The target is a PRC-barrel domain-containing protein, possibly represented here by a single domain, and the binder is a nanobody of 122 residues.

Target sequence: MRFCDLTEKEVINVCDCKCLGNVHDLDIDECDGTIRALIVPGPGKWFGCFCREFELFIPWCKIVRIGPDIILVDIDEKEAKHKV

Starting nanobody sequence: QVQLQESGGGLVQPGGSLRLSCAASGYTSSRATMNWVRQAPGEGREWVSGIVVSDGFPYYADSVKGRFTIARDNVKNTLYLLMDSLKSDDTAVYYCARWELGRRGRGSHNYWGQGTQVTVSS

The site comprises target strand residues Glu10, Ile12, Cys17, Lys18, Cys19, Gly21, Arg65, Ile70 and Leu72, and loop residues Val14, Cys15, Asp16, Asn22, Pro68 and Asp69. Numbering is sequential along each chain and follows no antibody scheme. All mutations lie in the binder's complementarity-determining regions (CDRs), and the starting design has no reliably predicted binding mode. Every structure and outcome is a computed estimate that awaits experimental confirmation.

## Candidate 1: positions 101 and 104

The binder bearing leucine 101 to tyrosine and arginine 104 to serine, both in CDR3, is predicted to outperform the starting design. A defined complex emerges, with Tyr101 lying against target Glu10, Ile12 and Ile70 and hydrogen bonding to Asp69. Binder Ser104 forms a backbone hydrogen bond with target Glu10. Their contributions cannot be separated here, and both mutations are carried forward.

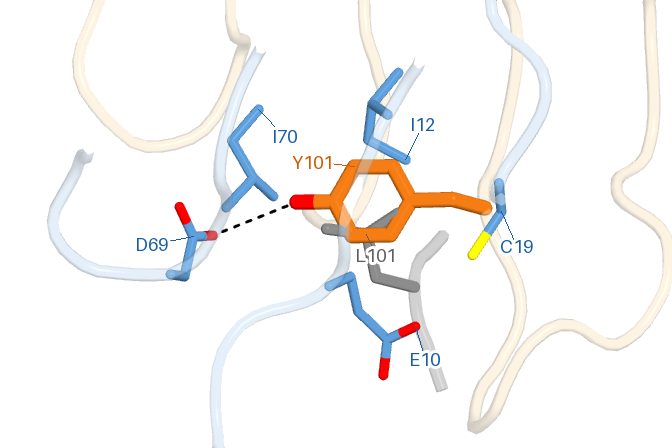
Leucine 101 to tyrosine, with the old side chain gray, the new one orange, and target Glu10, Ile12, Cys19, Asp69 and Ile70 blue. In every panel, a dashed line is a polar contact in that particular model; the text counts only contacts that most of the models share.

## Candidate 2: position 57

In the phenylalanine 57 to aspartate variant, predicted recognition of the target is far poorer than in the best design so far. The CDR2 ring rests against target Arg65 and Leu72, whereas the variant cannot be placed reliably. Although aspartate could in principle pair with arginine, this patch appears to need a broad nonpolar surface.

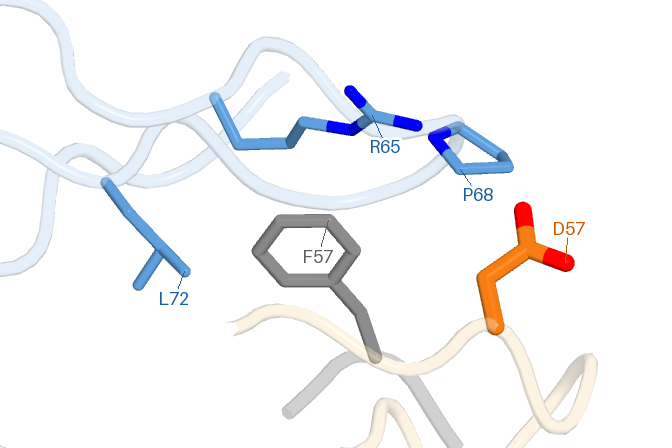
Phenylalanine 57 to aspartate beside target Arg65, Pro68 and Leu72.

## Candidate 3: positions 31 and 105

Mutating arginine 31 to asparagine in CDR1 and glycine 105 to methionine in CDR3 makes little difference to predicted complex formation. Arg31 gives up a salt bridge to target Glu10, and Gly105 its glancing contacts with Glu10, Cys19 and Gly21. Neither replacement engages steadily, but a new backbone hydrogen bond between binder Gly102 and target Glu10 may compensate. Neither mutation is kept.

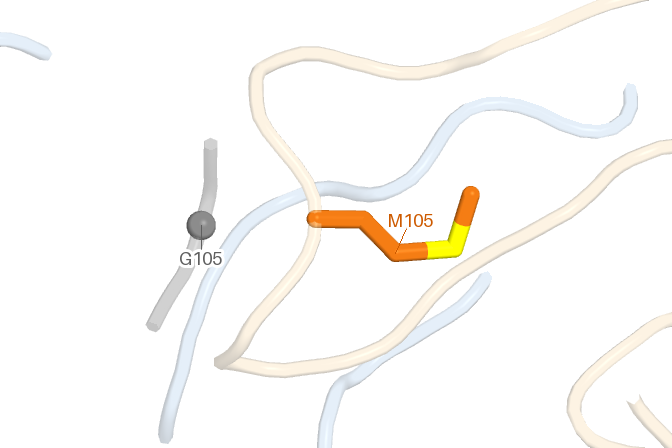
Glycine 105 to methionine, with the old binder overlaid on the new pose and no target residue near enough to draw.

## Candidate 4: positions 31 and 52

The computed outcome for arginine 31 to alanine with valine 52 to glutamate is a large loss against the best design so far. Previously, Arg31 pairs with target Glu10 and Val52, in CDR2, meets Ile70; now no dependable complex forms. Since candidate 3 tolerates losing Arg31, a charge beside nonpolar Ile70 is the likelier cause, though it is not tested alone.

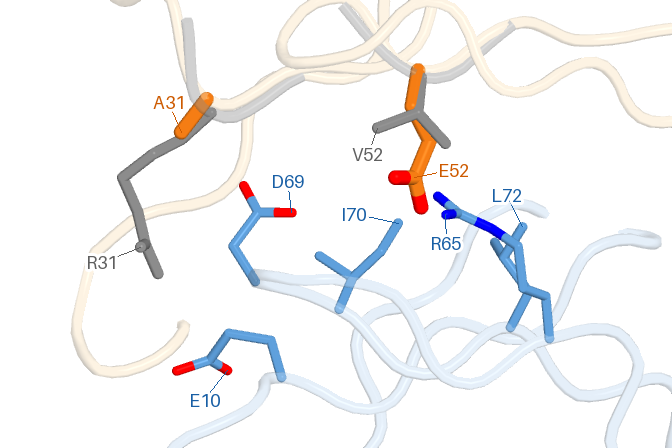
Valine 52 to glutamate and arginine 31 to alanine, overlaid on the earlier pose near target Glu10, Arg65 and Ile70.

## Candidate 5: positions 101, 105 and 106

A binder carrying tyrosine 101 to leucine, glycine 105 to aspartate and arginine 106 to valine is expected to underperform the best design so far. Its placement becomes uncertain. Leucine cannot supply tyrosine's side-chain hydrogen bond to target Asp69, and aspartate may be repelled by target Glu10, while the original Arg106 only grazes Cys19. Any of these CDR3 mutations could contribute.

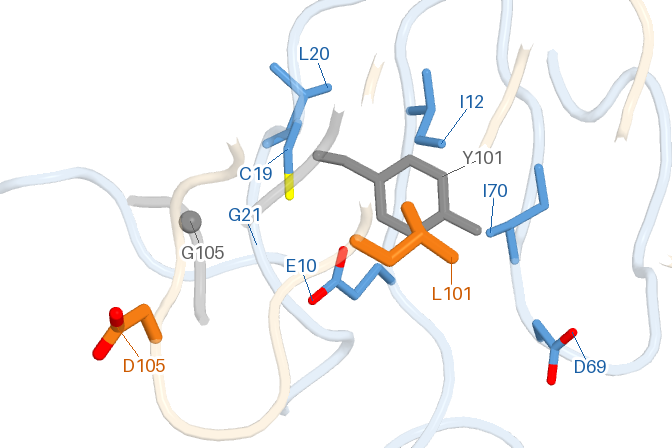
Tyrosine 101 to leucine and glycine 105 to aspartate near target Glu10, Ile12, Cys19 and Asp69.

## Candidate 6: positions 52, 57 and 103

With valine 52 to tryptophan, phenylalanine 57 to aspartate and arginine 103 to tyrosine, modelled recognition is poorer than in the best design so far. No clear arrangement replaces the CDR2 packing against target Ile70, Arg65 and Leu72, or the light contact of CDR3 Arg103 with Glu10. Asp57 is already unfavorable alone, and the contacts do not explain why this loss is smaller.

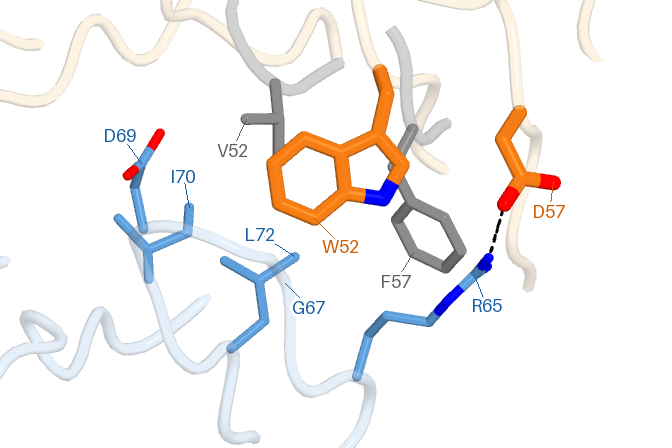
Valine 52 to tryptophan and phenylalanine 57 to aspartate near target Arg65, Ile70 and Leu72.

## Candidate 7: positions 33, 99 and 101

Changing threonine 33 to methionine, tryptophan 99 to phenylalanine and tyrosine 101 to tryptophan brings a predicted loss in complex formation. Beforehand, Thr33 in CDR1 touches target Cys17, Trp99 in CDR3 covers Asp16 and Cys17, and Tyr101 bonds to Asp69. The variant has no well-defined orientation, which may reflect altered side-chain shapes at any of these positions.

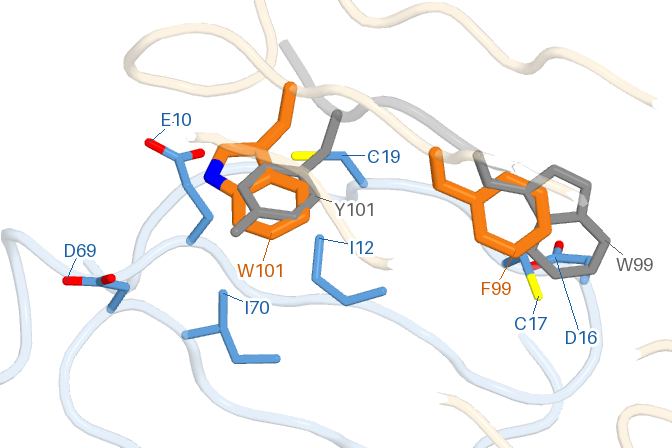
Tyrosine 101 to tryptophan and tryptophan 99 to phenylalanine near target Ile12, Asp16, Cys17 and Asp69.

## Candidate 8: position 103

The predicted outcome for arginine 103 to lysine is essentially a tie with the best design so far. Both positively charged side chains only brush target Glu10, consistent with a peripheral role. Arginine stays.

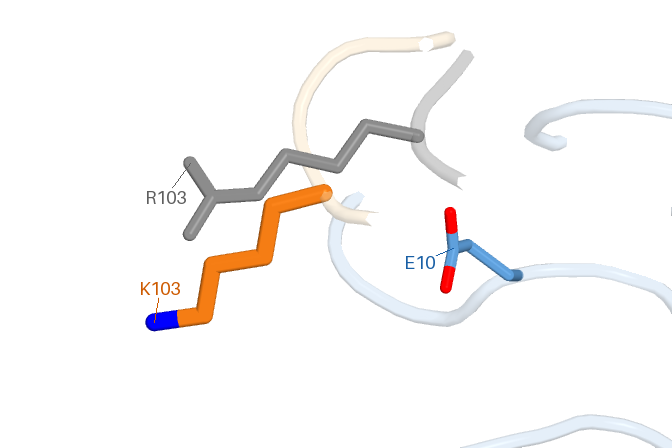
Arginine 103 to lysine beside target Glu10.

## Candidate 9: position 59

The binder bearing tyrosine 59 to asparagine is predicted to perform like the best design so far. This CDR2 position exchanges target Val14 and Leu72 for Val64 and Arg65, while binder Trp47 loses target Cys15 and binder Phe57 loses Leu72. In apparent compensation, binder Arg31 gains a salt bridge to Asp69, Asp55 a contact with Pro68, and Asn110 a hydrogen bond to the Cys17 backbone. The mutation is not retained.

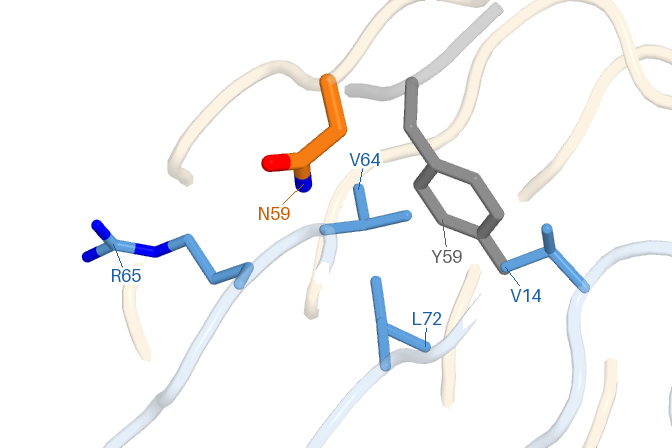
Tyrosine 59 to asparagine among target Val14, Val64, Arg65 and Leu72.

## Candidate 10: position 101

In the tyrosine 101 to asparagine variant, computed recognition falls far below that of the best design so far. No credible complex remains. Asparagine can form hydrogen bonds, but is probably too short to cover target Ile12 and Ile70 while reaching Asp69, as tyrosine does.

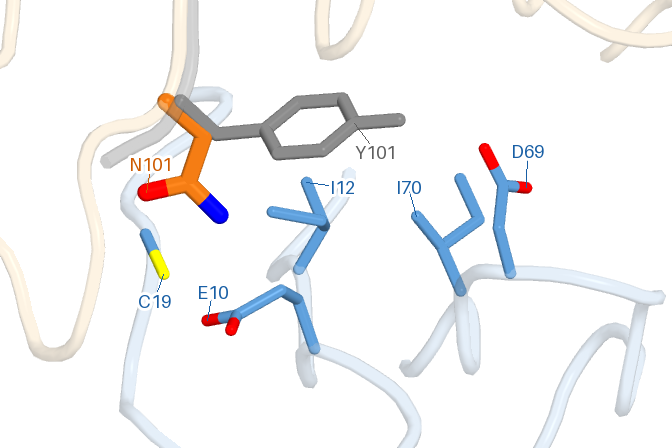
Tyrosine 101 to asparagine, overlaid on the earlier pose near target Glu10, Ile12, Asp69 and Ile70.

## Candidate 11: positions 52 and 99

Mutating valine 52 to tyrosine and tryptophan 99 to threonine impairs predicted complex formation. Val52 originally meets target Ile70, and Trp99 meets Asp16 and Cys17, but the variant's contacts cannot be assigned. Crowding at 52, reduced packing at 99, or both may be responsible.

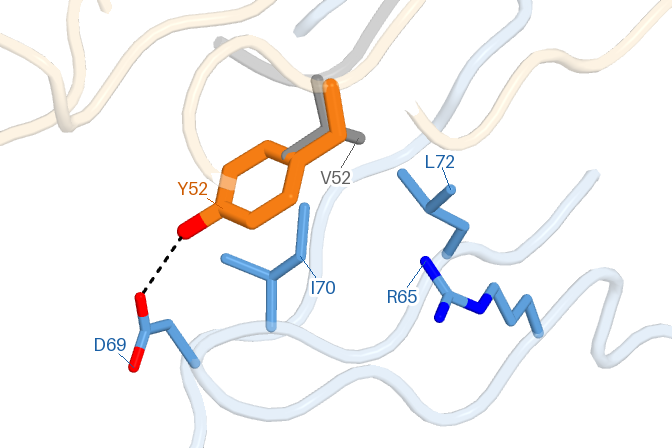
Valine 52 to tyrosine near target Arg65, Asp69, Ile70 and Leu72.

## Candidate 12: positions 59, 99 and 103

The computed outcome for tyrosine 59 to methionine, tryptophan 99 to leucine and arginine 103 to asparagine is a gain over the best design so far. Met59 preserves the contacts with target Val14 and Leu72, and Asn103 still skims Glu10. Leu99 leaves target Asp16 and settles against Ile12, Cys17 and Lys18.

Elsewhere, binder Asn35 and Ser108 gain contacts with target Cys17 and Cys19 respectively, and binder Asn110 hydrogen bonds to the Cys17 backbone. The smaller leucine may allow a closer approach, although its effect is not isolated. All three mutations are carried forward.

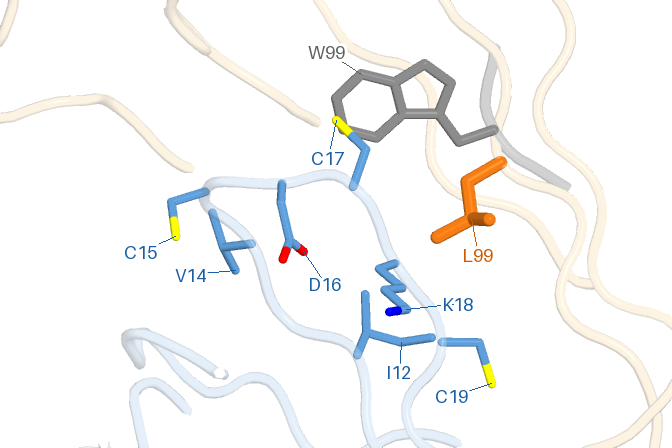
Tryptophan 99 to leucine near target Ile12, Asp16, Cys17 and Lys18.

## Candidate 13: positions 52 and 55

The binder with valine 52 to methionine and aspartate 55 to threonine is predicted to fall far short of the best design so far. In that design Val52 contacts target Ile70 and Leu72, and Asp55, also in CDR2, forms a salt bridge with Arg65. The variant lacks a reliable binding mode, perhaps because threonine has no charge or methionine is too long.

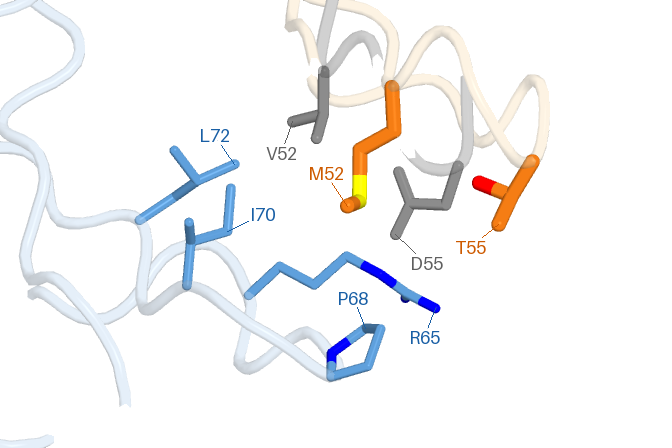
Valine 52 to methionine and aspartate 55 to threonine near target Arg65, Pro68, Ile70 and Leu72.

## Candidate 14: positions 55, 99 and 105

With aspartate 55 to serine, leucine 99 to isoleucine and glycine 105 to serine, expected recognition is much poorer than in the best design so far. The geometry of the complex becomes unclear. Ser55 cannot form the salt bridge to target Arg65, and isoleucine's earlier branching may fit Ile12, Cys17 and Lys18 less well. Ser105 may also disturb glycine's backbone hydrogen bonds to target Glu10 and Asn22.

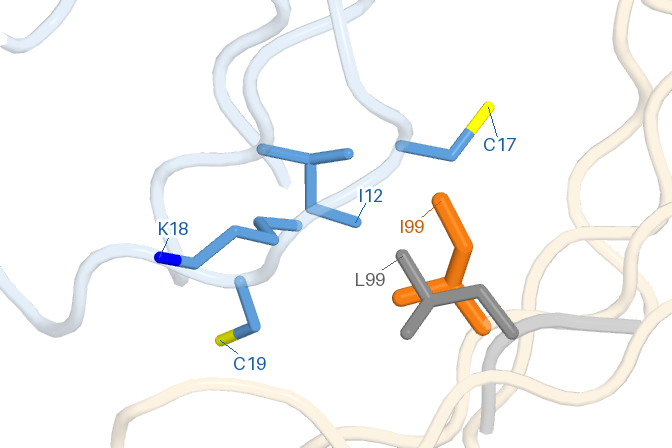
Leucine 99 to isoleucine beside target Ile12, Cys17, Lys18 and Cys19.

## Candidate 15: position 59

Returning methionine 59 to tyrosine improves predicted complex formation over the best design so far. Both residues lie against target Val14 and Leu72, so the contacts alone do not explain the gain. The result suggests that candidate 12 owes its advantage to Leu99, Asn103 or both. Tyr59 is carried forward.

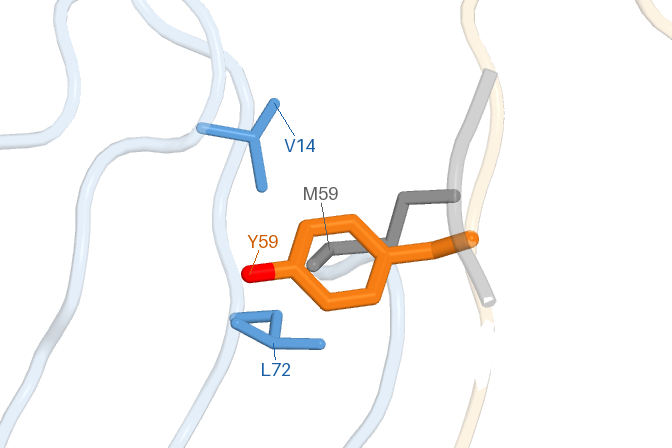
Methionine 59 to tyrosine beside target Val14 and Leu72.

## Candidate 16: position 52

The modelled outcome for valine 52 to tyrosine is a large loss relative to the best design so far. Valine's contact with target Ile70 gives way to an undetermined binding mode. This single mutation supports the inference that space is limited, in keeping with the variants containing glutamate, tryptophan or methionine here.

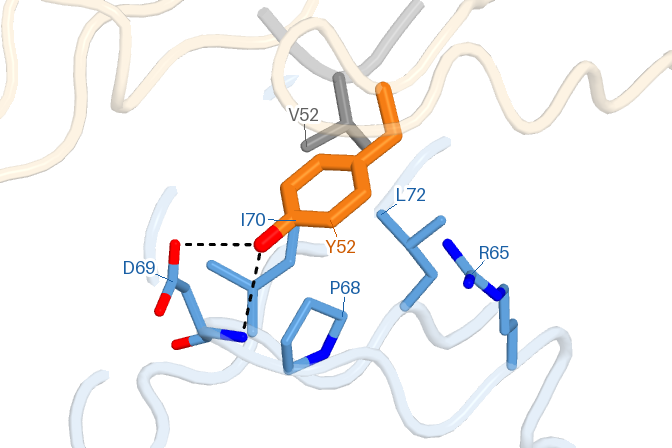
Valine 52 to tyrosine near target Arg65, Pro68, Asp69, Ile70 and Leu72.

## The resulting design and the target's preferences

Candidate 15 is the best overall, with predicted binding far better than at the start and an interface modelled with moderate confidence. It differs from the starting design by Leu99, Tyr101, Asn103 and Ser104.

Final nanobody sequence: QVQLQESGGGLVQPGGSLRLSCAASGYTSSRATMNWVRQAPGEGREWVSGIVVSDGFPYYADSVKGRFTIARDNVKNTLYLLMDSLKSDDTAVYYCARLEYGNSGRGSHNYWGQGTQVTVSS

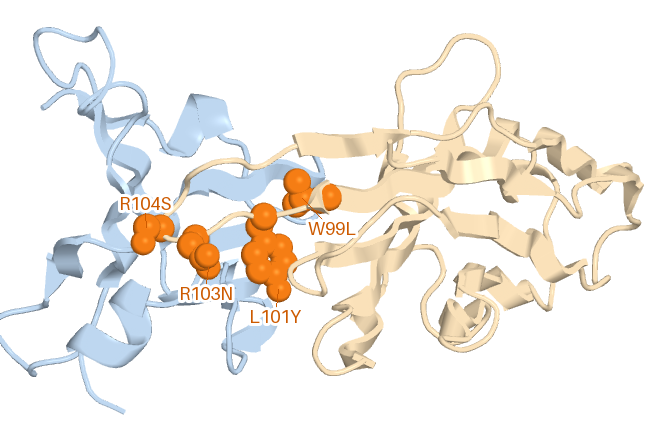
The final complex, with the target pale blue, the binder pale orange and the side chains that differ from the start as orange spheres.

The predictions favor nonpolar packing bordered by specific polar contacts. In CDR3, they favor tyrosine at 101, covering target Ile12 and Ile70 while bonding to Asp69. Leucine at 99 against target Cys17, and Ser104 and Gly105 with backbone bonds to Glu10, are supported only in combination. In CDR2, they favor compact valine at 52 against target Ile70, phenylalanine at 57 over Arg65 and Leu72, and probably an acidic residue at 55 to pair with Arg65. Tyrosine is preferred to methionine at 59, where it shares target Val14 with framework Trp47, although asparagine is tolerated in an earlier background.

Binder positions 31 and 103 appear more permissive. The changes to avoid are bulk or charge at 52, aspartate at 57, a short polar residue at 101 and, less certainly, loss of the negative charge at 55.